Researcher: The target, a cytochrome c from Hyphomicrobiales, begins with a methionine, flexible and greasy, carrying the chain's free amino group. What surrounds it?

Target: MHQQQGFALVTIYCADCHAVGLTGDSTYPPAPKFRELYQRFDVSFLEEALVEGLVAHPDMPEFEFDADQANDIIQYLVFLQTQ

Starting antibody Fv: VH: EVQLVQSGAEVKKPGESLRISCKGSGYTFSNYSIEWVRQMPGKGLEWMGDIFLGNSVTTYSPSFQGHVTISADKSISTAYLQWSSLKASDTAMYYCARDGFESMEVLAYWGQGTLVTVSS VL: DIVMTQTPLSLPVTPGEPASISCKSSQSLLQSIAGINFLTWYLQKPGQSPQLLIYWASNRESGVPDRFSGSGSGTDFTLKISRVEAEDVGVYYCQNQFDTPHTFGQGTKLEIK

Co-folded model of the target and the binder:
Amino acid sequence: MHQQQGFALVTIYCADCHAVGLTGDSTYPPAPKFRELYQRFDVSFLEEALVEGLVAHPDMPEFEFDADQANDIIQYLVFLQTQ
Amino acid sequence: EVQLVQSGAEVKKPGESLRISCKGSGYTFSNYSIEWVRQMPGKGLEWMGDIFLGNSVTTYSPSFQGHVTISADKSISTAYLQWSSLKASDTAMYYCARDGFESMEVLAYWGQGTLVTVSS
Amino acid sequence: DIVMTQTPLSLPVTPGEPASISCKSSQSLLQSIAGINFLTWYLQKPGQSPQLLIYWASNRESGVPDRFSGSGSGTDFTLKISRVEAEDVGVYYCQNQFDTPHTFGQGTKLEIK
């Protein structure tokens, strides 16, 4: 449900640069692999960052997620961190 | 093995409070949502709402908003469905479920159901 | 809310014959860029909890027999059973997983004639 919508959203918006799955490398080397984000921060609290479009790198596009989309992304990212 | 085990059947009177439970095992509880589904006697399935255990965010169907409370206690891997004042129309089977990814395949797990009977 | 409409509501079938169940949604369930239809099929056998059969309109869950197949896109979806067996008796539900509330169809009761 939410987790699957989150997978669809990261595939659409993030997969061009980031590795968004259980395996594989980021196609853009500075882009962290999403399964490793737990090494940087707690992904379960990203809602405000995703809604406000806070970007970590100048090469990242600014995104406009609503609260429902942000929560879907978070549920997928949380799943991904412990795999 | 992933399991969802629900609390036992309840017989209640209108106006009484009730909390039923859904305990998860065999997986990391905080990585998934738990949803609640109602099935009135002889009727179909109705989605009631869910809770994501990672941050406790809840979503309710408009049909159930304000009528039930969904909550969880992560320390014991348990989700709850709760009424402050039961009605006879709350007589139903209530299921909890978790669906989500395992190795990027979608799998679903359902509790055994909790029969709630509310009668005068 | 997305309304899910199943037809037929009752489906008597002779064992070994095919069965087909239609599910129509009031809004598209397709995330067109990802190419994912957020439509799920369940079977509830008599006296049991529902079990997942098909996710994303056409993906069979692990352990589900290959006589079950899902098809369709957007607003029109179909579940097919190529050869009905006695163990297939129960109520089949489609569910919208595109948007909350994640509404179910009314159910299709499959019975052996």
């Amino acid at each position: 449900m939410h987790q699957q919508q989150g997978f669809a959203l990261v595939t659409i918006y993030c997969a061009d640069c980031h590795a968004v799955g259980l395996t594989g490398d980021s196609t853009y080397p500075p882009a962290p692999k999403f399964r490793e984000l737990y090494q940087r921060f707690d992904v379960s609290f990203l809602e405000e960052a995703l809604v406000e479009g806070l970007v970590a790198h100048p090469d990242m596009p600014e995104f406009e997620f609503d609260a429902d989309q942000a929560n879907d992304i978070i549920q997928y990212l949380v799943f991904l961190q412990t795999q | 093995e992933v399991q969802l085990v629900q609390s036992g059947a309840e017989v209640k009177k209108p106006g009484e409070s009730l909390r039923i439970s859904c305990k998860g095992s065999g997986y990391t509880f905080s990585n998934y949502s738990i949803e609640w589904v109602r099935q009135m006697p002889g009727k179909g399935l109705e989605w009631m709402g869910d809770i994501f255990l990672g941050n406790s965010v809840t979503t309710y169907s408009p049909s159930f908003q304000g009528h039930v409370t969904i909550s969880a206690d992560k320390s014991i891997s348990t989700a709850y469905l709760q009424w402050s004042s039961l009605k006879a129309s709350d007589t139903a089977m209530y299921y909890c479920a978790r669906d989500g990814f395992e190795s990027m395949e979608v799998l679903a797990y359902w509790g055994q159901g909790t029969l709630v009977t509310v009668s005068s | 809310d997305i309304v899910m409409t199943q037809t037929p509501l009752s489906l008597p079938v002779t064992p070994g014959e095919p069965a087909s169940i239609s599910c129509k949604s009031s809004q598209s369930l397709l995330q067109s860029i990802a190419g994912i239809n957020f439509l799920t099929w369940y079977l509830q056998k008599p006296g049991q909890s529902p079990q997942l059969l098909i996710y994303w309109a056409s993906n069979r869950e692990s352990g589900v027999p290959d006589r079950f197949s899902g098809s369709g896109s957007g607003t029109d979806f179909t579940l097919k059973i190529s050869r009905v067996e006695a163990e297939d008796v129960g109520v089949y539900y489609c569910q919208n997983q595109f948007d909350t509330p994640h509404t179910f169809g009314q159910g299709t009761k499959l019975e052996i004639k």

Modeller: Beside it lies a largely helical surface mixing glutamines with hydrophobic side chains. No binder here has been made or assayed, so structures and outcomes alike are predictions. Numbering runs sequentially along each chain, and residues given without a chain belong to the target.

Researcher: What does heavy-chain Ser33Asp/Phe101Tyr with light-chain Phe38Ile do?

Modeller: It makes a much poorer predicted binder, with no reliable placement. Originally, heavy-chain Ser33 hydrogen-bonds to Gln75, heavy-chain Phe101 rests against Phe7, Tyr76 and Phe79, and light-chain Phe38 covers Gln4, Gln5 and Ala8. Added polarity or lost bulk could each hurt.

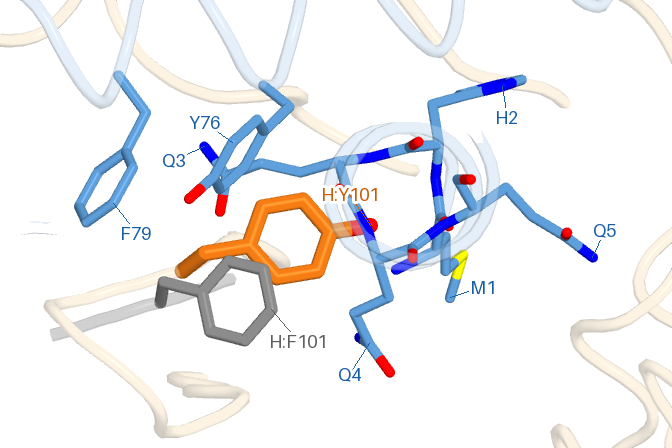
Heavy-chain Phe101Tyr overlaid on the parent's pose near Tyr76 and Phe79, with the old side chain gray, the new orange and target residues blue. Here and below, any dashes link polar atoms that lie close in one sampled model; some don't hold up in repeat predictions, and the text doesn't count them.

Researcher: And light-chain Gln97Val?

Modeller: That is a better predicted binder, and becomes the parent. Valine keeps the contact with Met1, and its backbone gains a hydrogen bond to Gln5. A compact nonpolar side chain plausibly suits methionine better than an amide does.

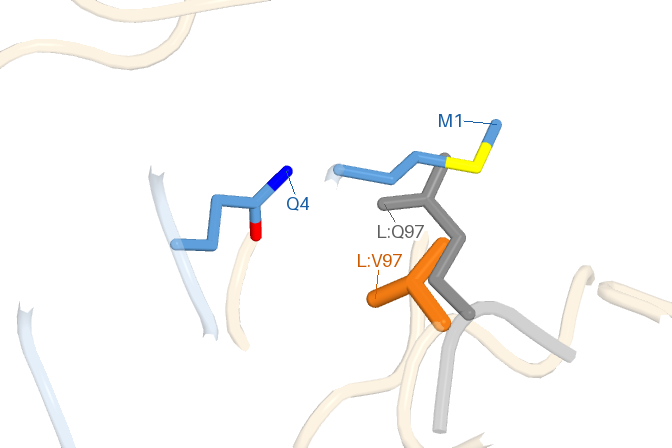
Light-chain Gln97Val with Met1 and Gln4.

Researcher: Heavy-chain Ser33Asn/Phe52Gly?

Modeller: A far poorer predicted binder, lacking a credible pose. Glycine removes the ring lying against Gln75 and Val78, while asparagine may be too long to reproduce serine's bond to Gln75.

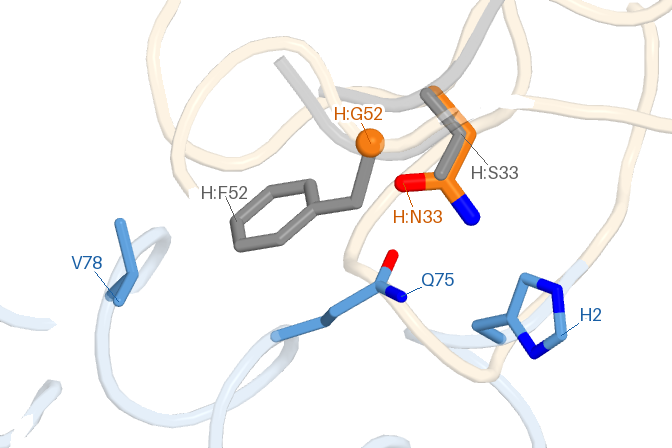
Heavy-chain Ser33Asn/Phe52Gly overlaid on the parent's pose near Gln75 and Val78.

Researcher: What about heavy-chain Asp50Glu/Asp99Leu?

Modeller: This design is a much poorer predicted binder and cannot be placed confidently. In the parent, these aspartates hydrogen-bond to His2 and the Met1 backbone, respectively. Glutamate may overreach, and leucine's side chain cannot hydrogen-bond.

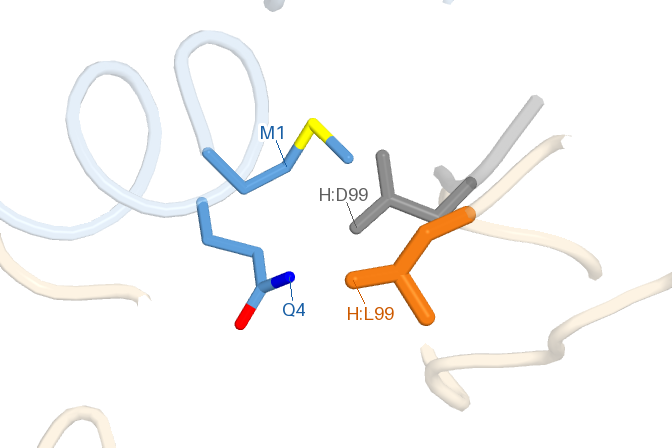
Heavy-chain Asp99Leu with Met1 and Gln4.

Researcher: Heavy-chain Phe52Tyr/Gly100Lys with light-chain Ile33Leu?

Modeller: Again a far poorer predicted binder, its position uncertain. The swaps add a hydroxyl beside Gln75 and Val78, put a long charged side chain where glycine grazes Gln3, and reshape the contact with Ile12. Crowding is possible, but no swap is isolated.

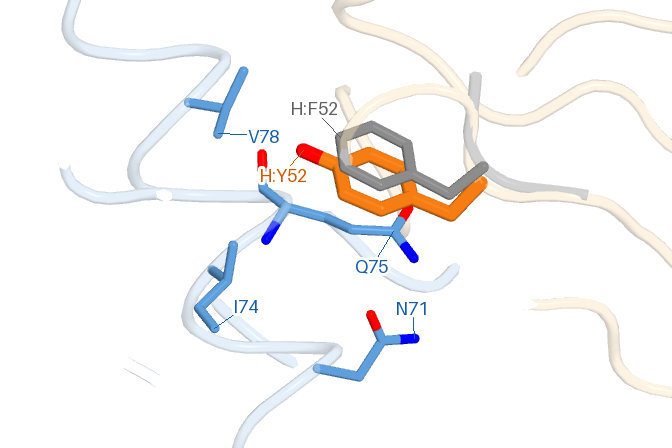
Heavy-chain Phe52Tyr overlaid on the parent's pose near Gln75 and Val78.

Researcher: How does heavy-chain Tyr32Phe/Phe101Tyr/Ser103Thr fare?

Modeller: It is a much poorer predicted binder, with no settled pose. The parent's heavy-chain Tyr32 touches Gln3, and heavy-chain Ser103 only brushes Leu22, Phe79 and Gln83. Phe101Tyr recurs, suggesting that a hydroxyl fits the aromatic patch badly, though other swaps accompany it both times.

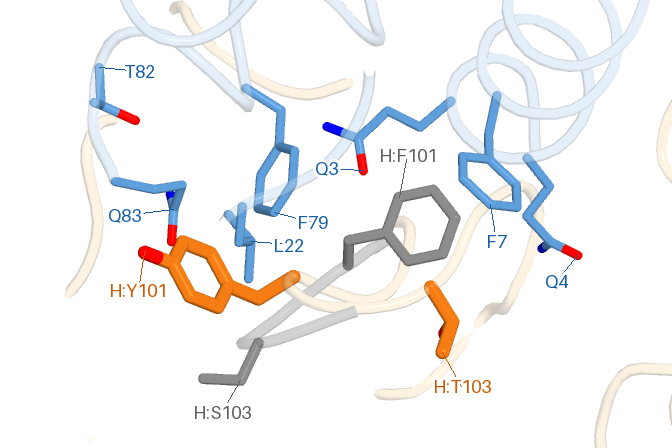
Heavy-chain Phe101Tyr/Ser103Thr overlaid on the parent's pose near Phe7, Leu22 and Phe79.

Researcher: And heavy-chain Phe101Ile with light-chain Gln31Ser?

Modeller: They give a far poorer predicted binder that docks unconvincingly. Isoleucine stays hydrophobic but lacks a flat face for the target's aromatics, and serine may fall short of Ile12, which the glutamine touches.

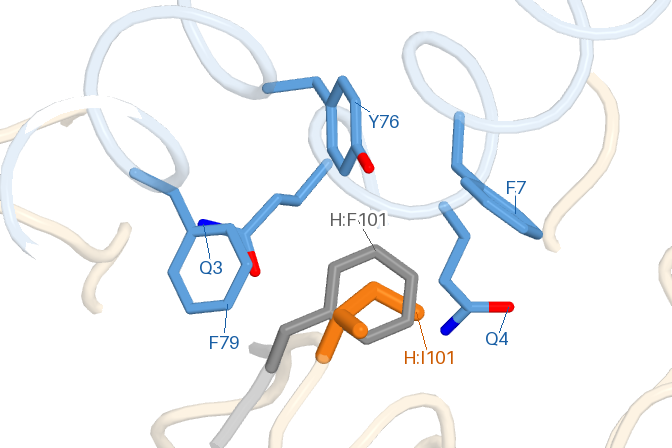
Heavy-chain Phe101Ile with Phe7, Tyr76 and Phe79.

Researcher: Heavy-chain Asn31Tyr/Val57Tyr/Glu105Asp?

Modeller: This is a better predicted binder and the new parent. Heavy-chain Tyr31 gives up hydrogen bonds to Gln3 and Thr82 and lies against Val78 and Thr82. Where valine skimmed Asn71, heavy-chain Tyr57 covers Ala67 and Asn71 and hydrogen-bonds to Asp68. Heavy-chain Asp105 bonds to the backbone of His2, Gln3 and Gln4, whereas glutamate had no steady contact.

The pose also shifts: heavy-chain Asn55 gains bonds to Asn71 and the Ser44 backbone, while heavy-chain Phe101 loses its backbone bond to Gln3. No single swap can take the credit.

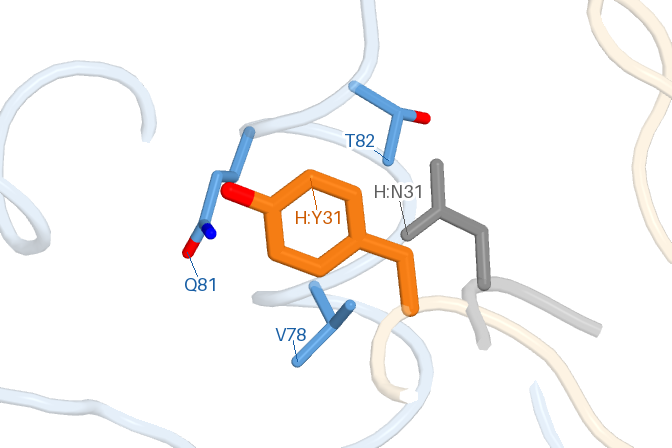
Heavy-chain Asn31Tyr with Val78, Gln81 and Thr82.

Researcher: What happens with heavy-chain Asp50Gly/Ser103Ala?

Modeller: The result is a much poorer predicted binder with no dependable pose. The serine only grazes Gln3 and Phe79, so losing the aspartate's hydrogen bond to His2 is the likelier cause.

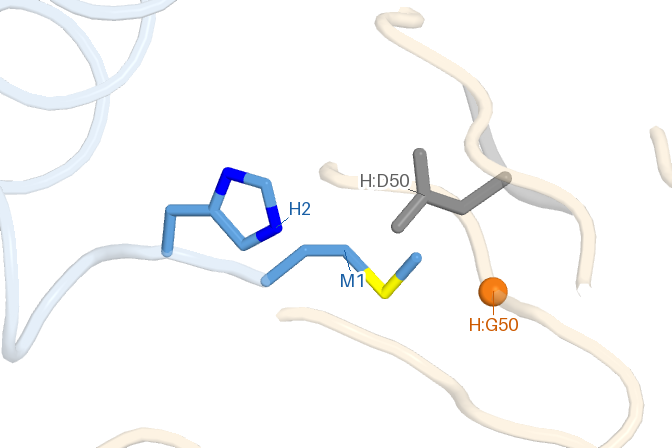
Heavy-chain Asp50Gly with Met1 and His2.

Researcher: Heavy-chain Tyr57Asp/Met104Lys?

Modeller: A far poorer predicted binder, with no trustworthy placement. Aspartate replaces the ring bonded to Asp68 and may repel that residue. Lysine brings charge where methionine nestles against Phe7, Tyr76 and Phe79, probably a costly place to shed water.

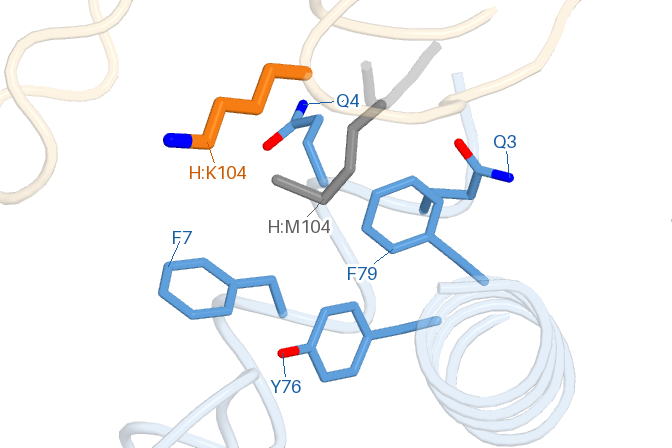
Heavy-chain Met104Lys overlaid on the parent's pose near Phe7, Tyr76 and Phe79.

Researcher: And heavy-chain Glu35Val/Phe52Thr/Met104Tyr?

Modeller: That too is a much poorer predicted binder, its pose unresolved. Valine shortens a side chain touching Met1, threonine offers less cover for Gln75 and Val78, and rigid tyrosine may not fit where methionine bends among the aromatics.

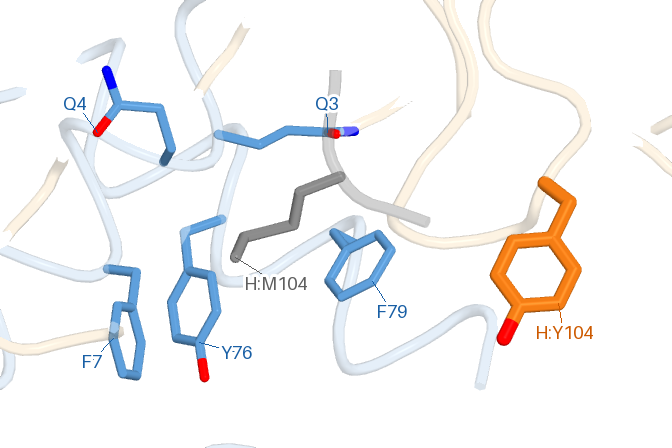
Heavy-chain Met104Tyr overlaid on the parent's pose near Phe7, Tyr76 and Phe79.

Researcher: Heavy-chain Thr59Val with light-chain Gln31Asp/Ile33Val?

Modeller: They yield a poorer predicted binder. The pose shifts, and heavy-chain Val59 loses threonine's contact with His2. Light-chain Asp31 gives up glutamine's hydrogen bond to Gln4 and just brushes Ala8 and Ile12. Light-chain Val33 keeps Ile12 but loses Phe7, Ala8 and Thr11. The shorter light-chain residues seem to lack the reach for this helix.

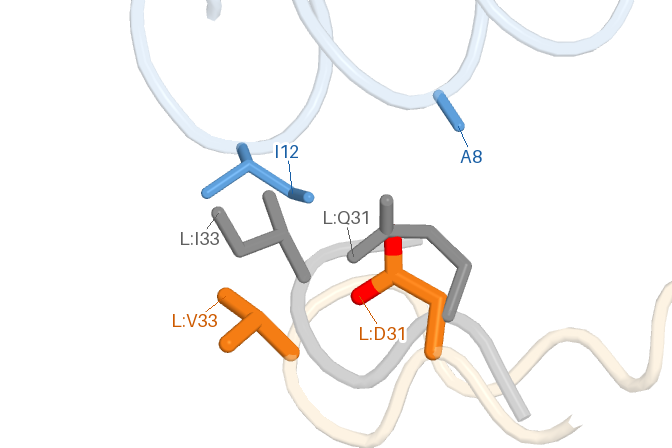
Light-chain Gln31Asp/Ile33Val near Ala8 and Ile12, with the parent overlaid on the new pose.

Researcher: What about heavy-chain Asp105Glu by itself?

Modeller: The reversal makes a poorer predicted binder. Glutamate retains the bonds to the backbone of His2, Gln3 and Gln4, so the contacts don't explain the loss. Its extra flexibility may cost more to hold still.

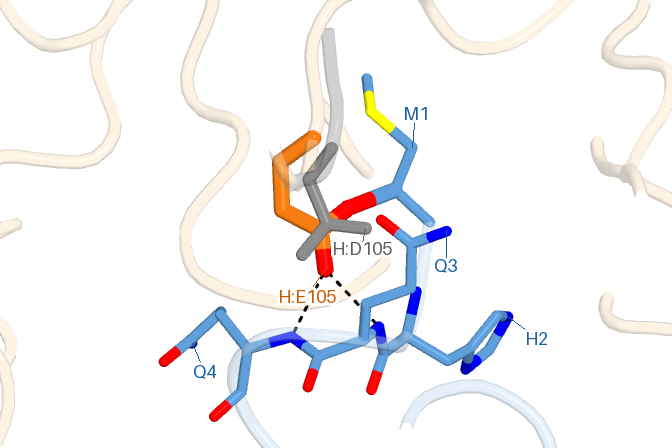
Heavy-chain Asp105Glu with Met1, His2, Gln3 and Gln4.

Researcher: Light-chain Thr100Ser/His102Pro?

Modeller: This pair gives a better predicted binder, which becomes the parent. Serine rests against Met1, where threonine hardly reached His2. Proline loses histidine's bond to the Met1 backbone but keeps touching that residue. Met1 also gains heavy-chain Trp47 as a neighbour while leaving heavy-chain Glu35 and Leu107 and light-chain Val97. The smaller side chains may let it settle into a better-fitting pocket.

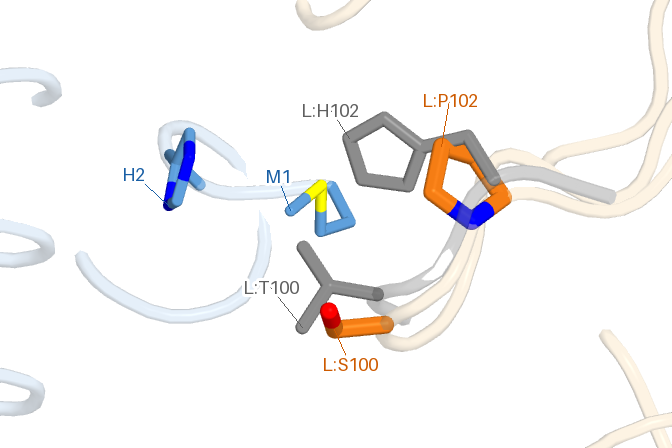
Light-chain Thr100Ser/His102Pro with Met1 and His2.

Researcher: And heavy-chain Asp50Ala?

Modeller: It is a poorer predicted binder. Alanine loses the hydrogen bond to His2 and makes no lasting target contact. Heavy-chain Ser33 also loses its bond to Gln75, and a new backbone bond from light-chain Phe98 to Gln5 apparently doesn't compensate. This lone swap supports aspartate as a useful partner for the histidine.

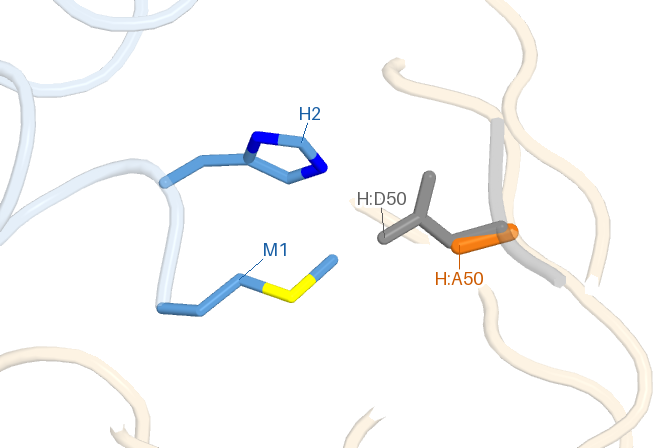
Heavy-chain Asp50Ala with Met1 and His2.

Researcher: Which design comes out best?

Modeller: The one carrying heavy-chain Asn31Tyr/Val57Tyr/Glu105Asp and light-chain Gln97Val/Thr100Ser/His102Pro. It is a far better predicted binder than the start, with a moderately confident interface.

Final Fv: VH: EVQLVQSGAEVKKPGESLRISCKGSGYTFSYYSIEWVRQMPGKGLEWMGDIFLGNSYTTYSPSFQGHVTISADKSISTAYLQWSSLKASDTAMYYCARDGFESMDVLAYWGQGTLVTVSS VL: DIVMTQTPLSLPVTPGEPASISCKSSQSLLQSIAGINFLTWYLQKPGQSPQLLIYWASNRESGVPDRFSGSGSGTDFTLKISRVEAEDVGVYYCQNVFDSPPTFGQGTKLEIK

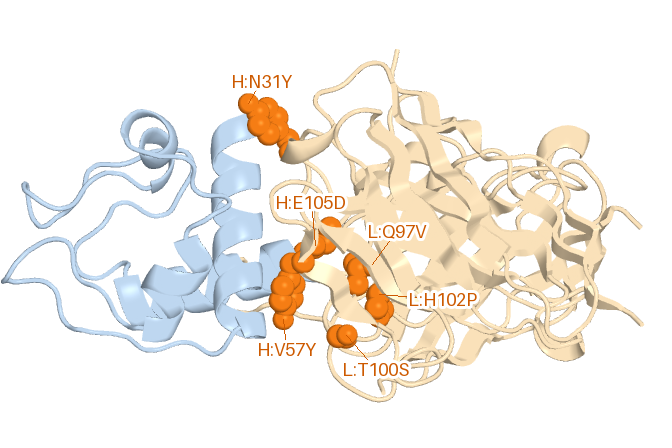
The final complex, with the target pale blue, the binder pale orange and side chains that differ from the start as orange spheres.

Researcher: So what does this target want?

Modeller: At the target's N-terminus, the predictions favor compact residues at light-chain 97, 100 and 102, aspartate at heavy-chain 50 for His2, and aspartate at heavy-chain 105 for the backbone.

Across the helices, they favor flexible, nonpolar heavy-chain Met104 against Phe7, Tyr76 and Phe79, with light-chain Ile33 reaching Phe7 and light-chain Gln31 bonding to Gln4. They also favor keeping heavy-chain Ser33 for Gln75 and Phe52 beside Val78, along with heavy-chain Tyr31, Tyr57 and Phe101, which ends up against Thr82.

They disfavor charge on the aromatic patch, an acid facing Asp68, trimmed hydrophobic contacts, and replacing either of those aspartates. Only the aspartate preferences and light-chain Val97 rest on single swaps; the rest is inferred from combinations.